User: The target is a heavy metal transport/detoxification protein from Actinomycetes.

Target sequence: MTQPSDVSRNLPMASNDTGPAESPADPGAPVTGTYAVDGMTCGHCAHAVTQELSAVAGVRDVQVDLVAGGTSTVTVVSDAPLDEAAVTAALEEAGDYTLV

Starting antibody Fv, numbered sequentially along each chain: VH: QVQLVQSGAEVKKPGASVKVSCKASGYTHENGGISWVRQAPGQGIEWMGWIGLFSGETNYAQKVQGRVTMTTDRSTSTAYMDLRSLRSDDTAVYYCARAHLNYEDDKVPRVAISVWGQGTTVTVSS VL: DVVMTQSPLSLPVTLGQPASISCRSSQSLLHSNGHNFLNWFQQRPGQSPRRLIYKASNRASGVPDRFSGSGSGTDFTLKISRVEAEDVGFYYCMQNIQEPLTFGGGTKVEIK

The predicted pose of the binder on its target:
Amino acid sequence: MTQPSDVSRNLPMASNDTGPAESPADPGAPVTGTYAVDGMTCGHCAHAVTQELSAVAGVRDVQVDLVAGGTSTVTVVSDAPLDEAAVTAALEEAGDYTLV
Amino acid sequence: QVQLVQSGAEVKKPGASVKVSCKASGYTHENGGISWVRQAPGQGIEWMGWIGLFSGETNYAQKVQGRVTMTTDRSTSTAYMDLRSLRSDDTAVYYCARAHLNYEDDKVPRVAISVWGQGTTVTVSS
Amino acid sequence: DVVMTQSPLSLPVTLGQPASISCRSSQSLLHSNGHNFLNWFQQRPGQSPRRLIYKASNRASGVPDRFSGSGSGTDFTLKISRVEAEDVGFYYCMQNIQEPLTFGGGTKVEIK
Repeated sequence: MTQPSDVSRNLPMASNDTGPAESPADPGAPVTGTYAVDGMTCGHCAHAVTQELSAVAGVRDVQVDLVAGGTSTVTVVSDAPLDEAAVTAALEEAGDYTLV
Repeated sequence: QVQLVQSGAEVKKPGASVKVSCKASGYTHENGGISWVRQAPGQGIEWMGWIGLFSGETNYAQKVQGRVTMTTDRSTSTAYMDLRSLRSDDTAVYYCARAHLNYEDDKVPRVAISVWGQGTTVTVSS
Repeated sequence: DVVMTQSPLSLPVTLGQPASISCRSSQSLLHSNGHNFLNWFQQRPGQSPRRLIYKASNRASGVPDRFSGSGSGTDFTLKISRVEAEDVGFYYCMQNIQEPLTFGGGTKVEIK
């Protein structure tokens, strides 16, 4: 456990950065985007979306909360806020899924 | 972005077979496929079927059922369409296209087509 | 099979002016999930088709915003807000609500 020893600061109160150190000096501070996505029906769809979004520059992590036949939630952790056009293109390539 | 490159033009006699190749690049997930369509001179576009690029699953249009075989070679990311017992009305430009295979609520996927290959002219004449 | 009927068959246009192409289907293309499974393709002279629109109104990546699709059920429209010289060619609608996938007969767009 690296990081945590200093982040001590695993205290639930202040912030996720946990303590006095400032994230402004950390150029790798991630951002999280949440997207409502229509058209996904199964685990293969979630996998395709994950693969295509992971290929977008700056993306660190992708999570899909699949709601088959409805609106699914896709959460993307990235270096900087993603261009909506890039997200739309990735969803199109994965299977013509659309942002709501 | 997916790119599709097809084999060159073919001239055949009635009764022969033709095998058209379609090399895909840029696929990043397993539910990708290749759909085949053709466009006869002065005619509309006719869908022929699809093949799952990684699964090898196929579904053929009724009009060509029994005469067509679609296959894949996963090691080269290449799809093939073999049309047998050629007739003069098989003369057309044959296209492969990127297929999205969406298995919503059933065993047969909803198929969308997007990126097209450059086309392969097949001429069947005696 | 779903029959797709396009109009007009030939559409002479003036550069910089709007153009509109109609596509009608013999059955509803509106799925119970709320999407219309209707696509538009462009085929420039000597080229293979290129997808413009999917699910009736979604512009494919790289397609200029002067192209738009609208409609639902059995009636669909492709619009070009300001026609450019490179827009010459054939335009096809296609349904993918069910197999076999079927195309409209095409609309030839040319500069008058």

Advisor: All structures and effects described here come from a prediction model, and real binding may differ.

User: The first candidate is VH Y103V, in CDR-H3. What does it do?

Advisor: VH Tyr103 hydrogen-bonds through its backbone to target Thr41. The change is predicted to be harmless but no gain, so the starting design remains the reference. Valine keeps the bond, probably because it needs no particular side chain.

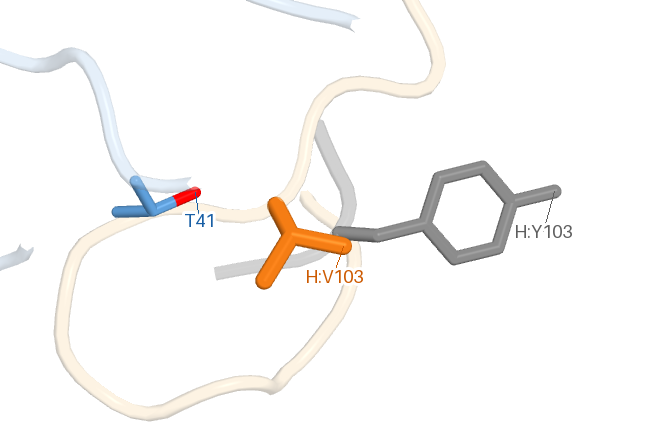
VH Y103V beside target Thr41, with the old side chain gray, the new one orange and the target blue. Only one of the repeated predictions is pictured each time, with dashes for its possible hydrogen bonds; the description keeps to bonds found in a majority of the models.

User: What about VL N58Q, in CDR-L2?

Advisor: VL Asn58 only grazes target Thr98. Predicted binding is about the same, and the reference stays. The longer glutamine rests against Thr98, but VH His100 loses its bond to the backbone of target Glu92, perhaps canceling the gain.

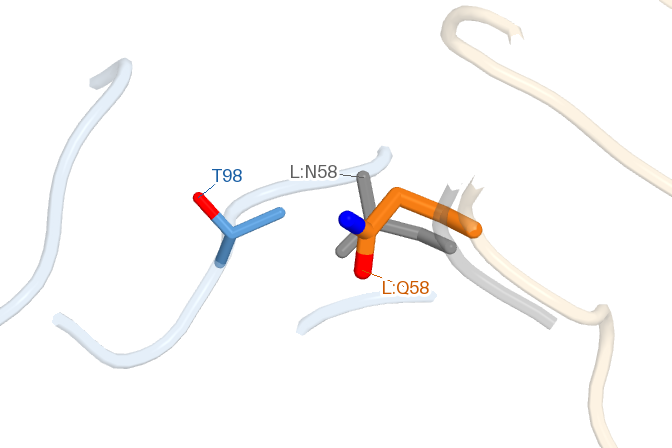
VL N58Q near target Thr98.

User: And VL K55A, in the same loop?

Advisor: VL Lys55 hydrogen-bonds to the backbone of target Asp96. Alanine is predicted to impair binding and is not kept. No reliable pose emerges, plausibly because a methyl group cannot supply that bond.

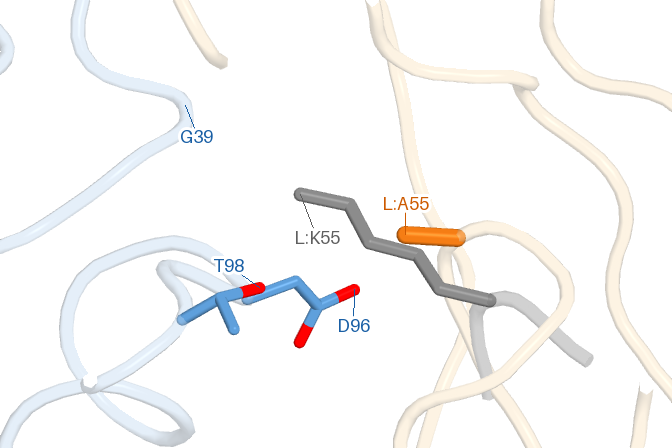
VL K55A with target Gly39, Asp96 and Thr98.

User: What if VH T28K, N102S and Y103I are combined with VL Y54D?

Advisor: VH Thr28 bonds to target Gln51 and Glu52, VH Asn102 skims the target around Cys45 and Tyr97, and VH Tyr103 bonds to Thr41. VL Tyr54 lies against target Glu92 and Asp96. This candidate is expected to be a much weaker binder and is dropped. Its placement is uncertain. Aspartate beside two target carboxylates may be repelled, though no change is isolated.

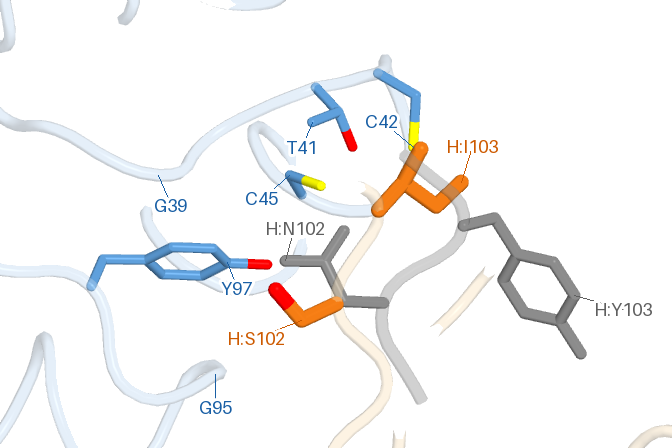
VH Y103I and N102S, overlaid on the reference pose near target Thr41, Cys45 and Tyr97.

User: How about VH N31D, N102E and E104N with VL N58R?

Advisor: VH Glu104 rests on target Thr41. The others make glancing contact, VH Asn31 with target His44, Ala48 and Tyr97, VH Asn102 around Cys45, and VL Asn58 with Thr98. The set is computed to be strongly unfavorable, so the reference holds. With no dependable pose, the cause is unclear.

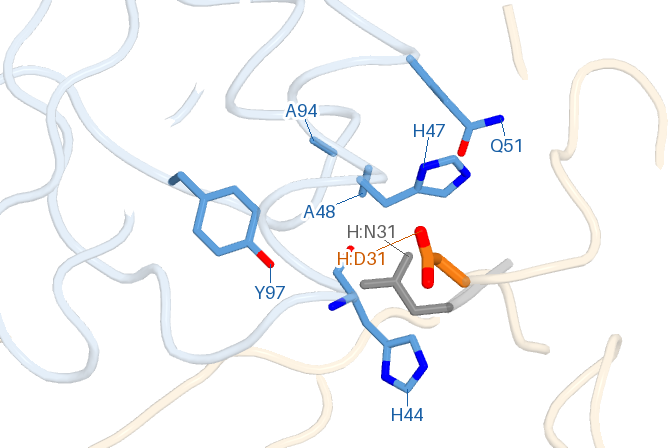
VH N31D, overlaid on the reference pose near target His44, Ala48 and Tyr97.

User: What does VH T28I do in CDR-H1?

Advisor: VH Thr28 hydrogen-bonds to target Glu52 and, through its backbone, to Gln51. Isoleucine is predicted to improve binding, and this candidate becomes the reference. The new residue makes no lasting contact, but VH Tyr27 and His29 now engage target Gln51, while VH His29 and His100 lose bonds to the target backbone at Glu93 and Glu92. The benefit may come from the loop settling differently against the Gln51 helix.

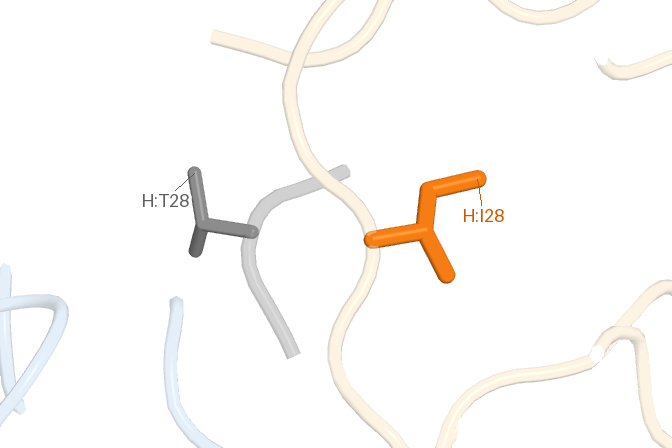
VH T28I, with the old binder overlaid on the new pose.

User: Next, VH N31T, R98S, H100K and N102D?

Advisor: VH Asn31 now bonds to target Tyr97, and VH Arg98 forms a salt bridge and a hydrogen bond with target Glu93. VH His100 lies on target Gly95, which VH Asn102 brushes. Together the changes are predicted to be very harmful and are discarded. The model finds no convincing pose. Losing the salt bridge is one possible cause among several.

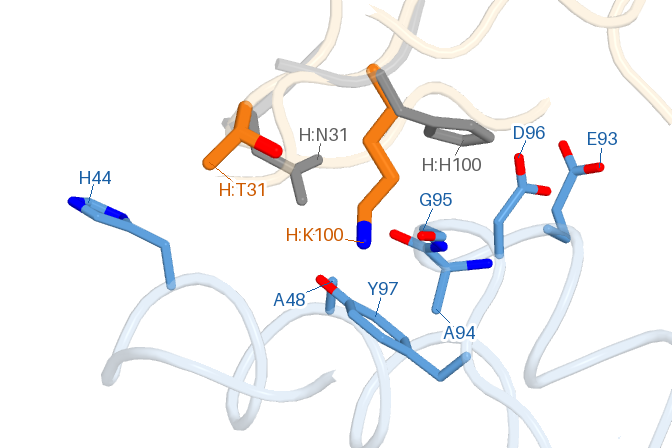
VH H100K and N31T, overlaid on the reference pose near target His44, Gly95 and Tyr97.

User: What happens with VL A60R, in CDR-L2?

Advisor: VL Ala60 hardly reaches target Glu92. The change is computed to be neutral and is not adopted. Arginine forms a salt bridge with target Glu93, but CDR-H1 trades bonds to the target's Gln51, Glu52 and Tyr97 for others involving backbone atoms, which may offset it.

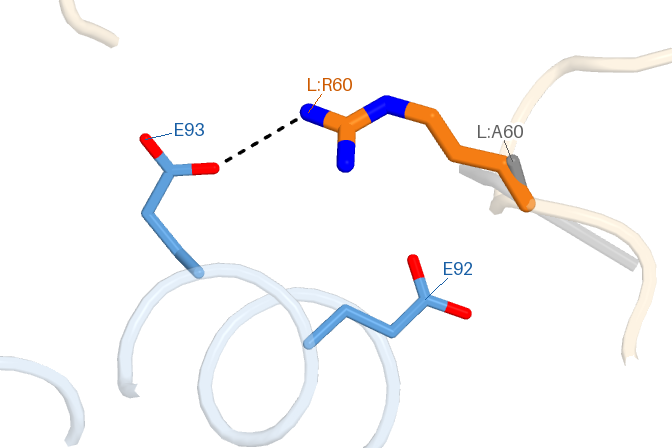
VL A60R near target Glu92 and Glu93.

User: And VL N33D, in CDR-L1?

Advisor: VL Asn33 has no consistent contact with the target. With aspartate, the candidate is expected to be a stronger binder and becomes the reference. Aspartate makes no steady contact either, so the contacts leave this gain unexplained.

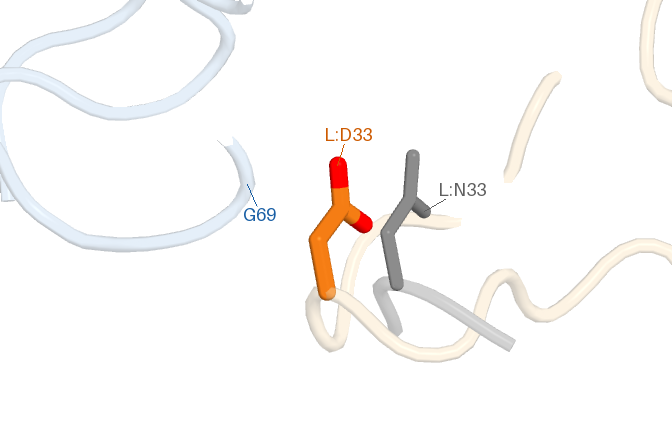
VL N33D near target Gly69.

User: What about VH E30N, H100Y and Y103H with VL K55Q?

Advisor: VH Glu30 bonds to and lies against target His44, and VH His100 rests on Gly95. VH Tyr103 bonds to target Thr41, and VL Lys55 to the Asp96 backbone. The combination is predicted to impair binding severely and is set aside. Both of those last bonds survive, and VH Tyr100 spreads along the target from Glu92 to Asp96, but VH Asn30 no longer bonds to His44. That loss may matter, and broader contact alone seems insufficient.

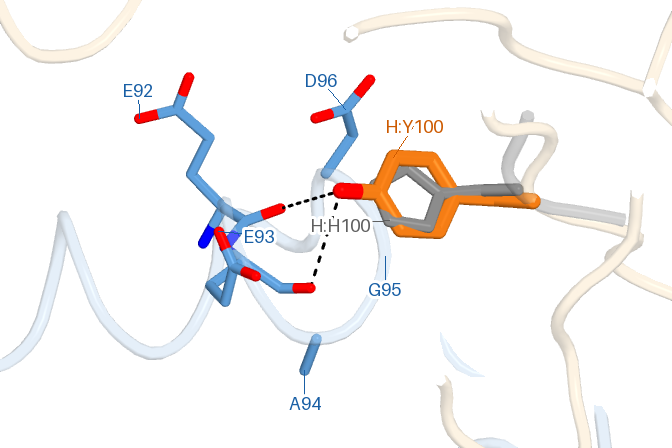
VH H100Y beside target Glu92 through Asp96.

User: What does VH N102D do alone?

Advisor: In this reference, VH Asn102 hydrogen-bonds to target Tyr97 and the Gly95 backbone. The change is computed to be highly unfavorable and is not kept. Aspartate bonds to target Thr41 instead, and VH Tyr103 loses its bond there. Lacking asparagine's donor group, aspartate probably cannot hold the same position in these surroundings.

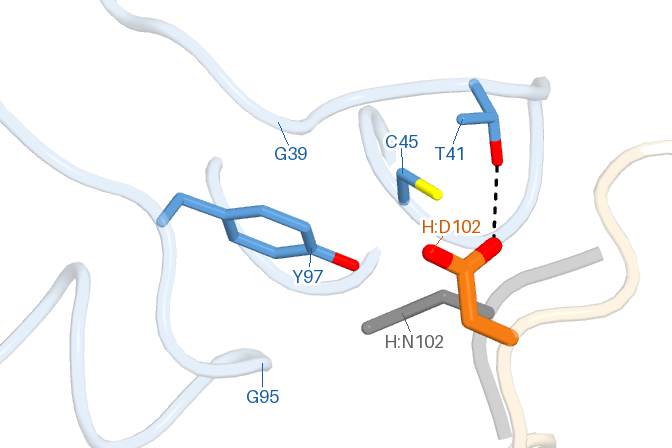
VH N102D among target Thr41, Gly95 and Tyr97.

User: How about VH Y27P, R98Y and Y103K with VL D33Y?

Advisor: VH Tyr27 bonds to and leans on target Gln51, VH Arg98 pairs with Glu93, and VH Tyr103 bonds to Thr41. VL Asp33 has no steady partner. A far weaker binder is expected, leaving the reference in place. No pose is trustworthy. Removing both the tyrosine at VH 27 and the charge at VH 98 could contribute.

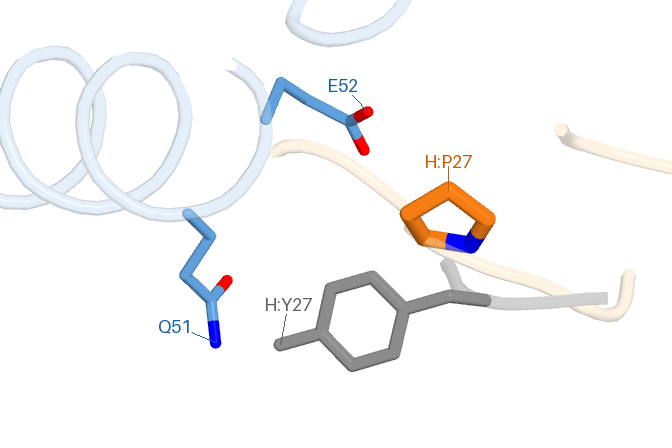
VH Y27P near target Gln51 and Glu52.

User: And the framework change VL Y54N?

Advisor: VL Tyr54 covers target Glu92 and Asp96. Asparagine is predicted to be harmful here and is not adopted. It only skims target Asp96 and Thr98, and a new bond from VL Asn58 to Thr98 apparently cannot replace the ring's packing.

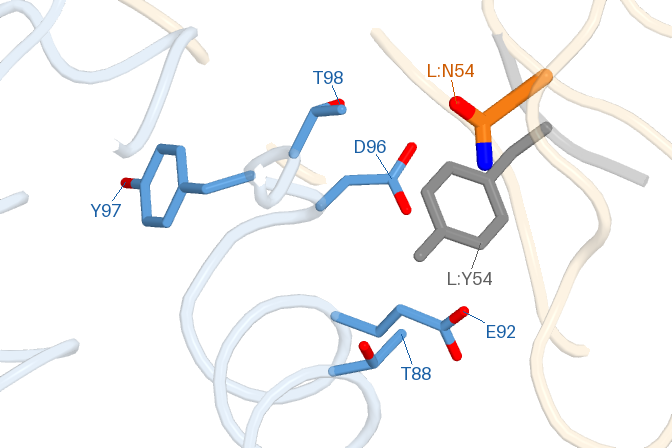
VL Y54N with target Glu92, Asp96 and Thr98.

User: What if VH G32N and N102D come with VL Y54N and A60R?

Advisor: VH Gly32 has no regular target contact, and VH Asn102 bonds to target Gly95 and Tyr97. VL Tyr54 lies on target Glu92 and Asp96, while VL Ala60 grazes Glu92. This set is predicted to improve binding and becomes the reference.

VH Asp102 now nestles against target Cys45 and bonds to Tyr97. VL Asn54 bonds to target Asp96, and VL Arg60 forms a salt bridge with it while lying on Glu92, although VL Arg51 loses its bridge to Glu92. VH Val2, His100 and Ala112 gain contacts with target Glu93, Ala94 and Asp96, respectively.

Singly, two of these changes were computed to be unfavorable and one neutral, so they seem to depend on context. Perhaps the smaller VL Asn54 makes room for the arginine. VH Asn32 makes no steady contact and never appears alone, so its share is unknown.

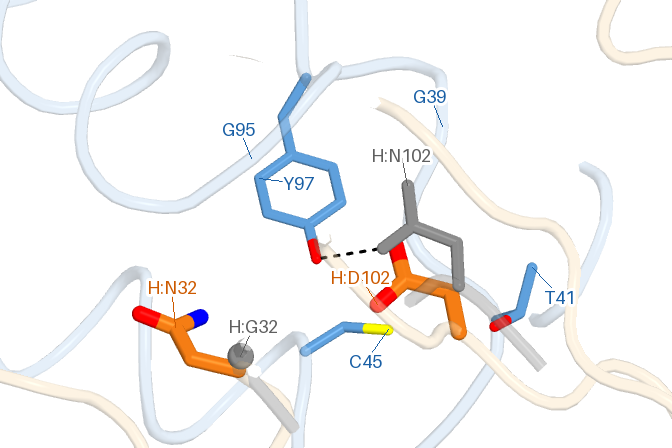
VH N102D and G32N near target Thr41, Cys45 and Tyr97.

User: What about VH R98N and D106V with VL D33S and S61Q?

Advisor: VH Arg98 pairs with target Glu93, and VL Ser61 bonds to Glu92 through both backbone and side chain. VL Asp33 brushes target Gly69, and VH Asp106 has no stable contact. Predicted binding is greatly impaired, so the reference stands. VH Asn98 loses touch with the target, VL Gln61 keeps only the backbone bond, and VH Val2 releases Glu93. A looser hold on this acidic helix end is a likely contributor.

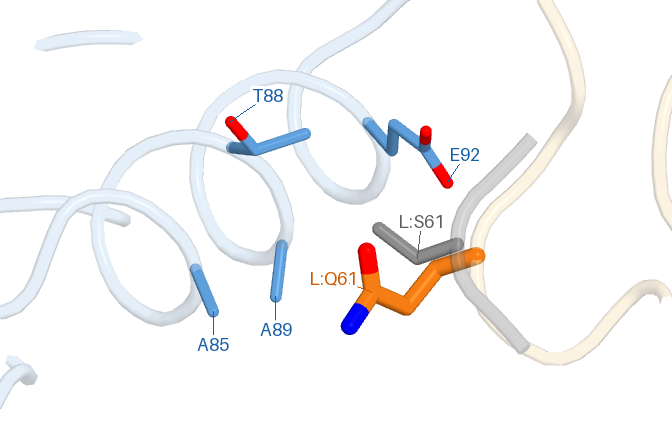
VL S61Q near target Ala89 and Glu92.

User: And VH N31L and A112P with VL N58I and R60N?

Advisor: VH Asn31 rests on target His44, VH Ala112 on Asp96, and VL Asn58 grazes Thr98. VL Arg60 lies on target Glu92 and pairs with Asp96. The changes are computed to be strongly unfavorable and are not kept. The binder shifts, and VH Glu30 and the new Leu31 leave target His44. VL Ile58 meets target Thr98 and VL Asn60 bonds to Glu92, but both VL Asn60 and VH Pro112 lose Asp96. These losses may explain the result, though no single change can be blamed.

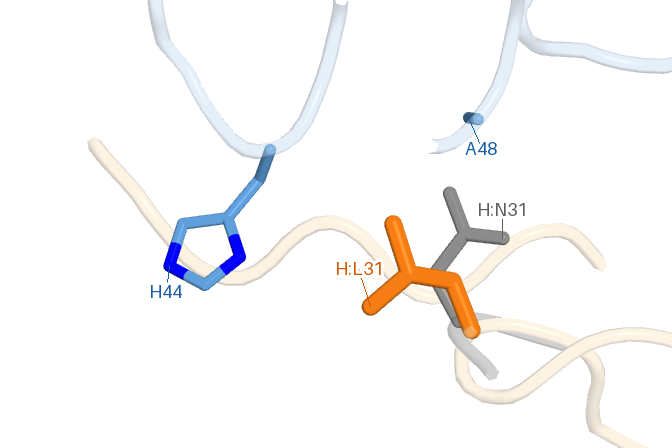
VH N31L near target His44 and Ala48, with the old binder overlaid on the new pose.

User: Which design is best overall?

Advisor: It carries VH T28I, G32N and N102D with VL N33D, Y54N and A60R. It has a confidently modelled interface and is expected to be a much stronger binder than the start.

Its sequence is: VH: QVQLVQSGAEVKKPGASVKVSCKASGYIHENNGISWVRQAPGQGIEWMGWIGLFSGETNYAQKVQGRVTMTTDRSTSTAYMDLRSLRSDDTAVYYCARAHLDYEDDKVPRVAISVWGQGTTVTVSS VL: DVVMTQSPLSLPVTLGQPASISCRSSQSLLHSDGHNFLNWFQQRPGQSPRRLINKASNRRSGVPDRFSGSGSGTDFTLKISRVEAEDVGFYYCMQNIQEPLTFGGGTKVEIK

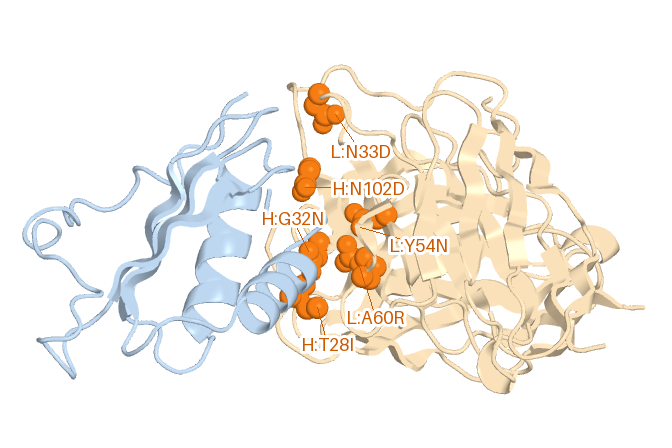
The final complex, with the target pale blue, the binder pale orange and the changed side chains as orange spheres.

User: What does this target want from a binder?

Advisor: The predictions favor positive charges and hydrogen-bond donors around the target's acidic Glu92, Glu93 and Asp96, supplied by VH Arg98 and VL Arg51, Asn54, Lys55, Arg60 and Ser61. Along the target helix bearing His44, Gln51 and Glu52, they favor side chains that both pack and bond, such as VH Tyr27, His29 and Glu30. VH His100 and Asp102 meet target Gly95 and Tyr97, while VH 103 bonds to Thr41 through its backbone and tolerates valine. VH Ile28 and VL Asp33 appear to help indirectly.

The predictions argue against trimming VL Lys55 to alanine, or introducing VH N102D or VL Y54N alone. Replacing VH Arg98 or loosening the hold on target His44 also looks risky, though that evidence comes only from combined changes.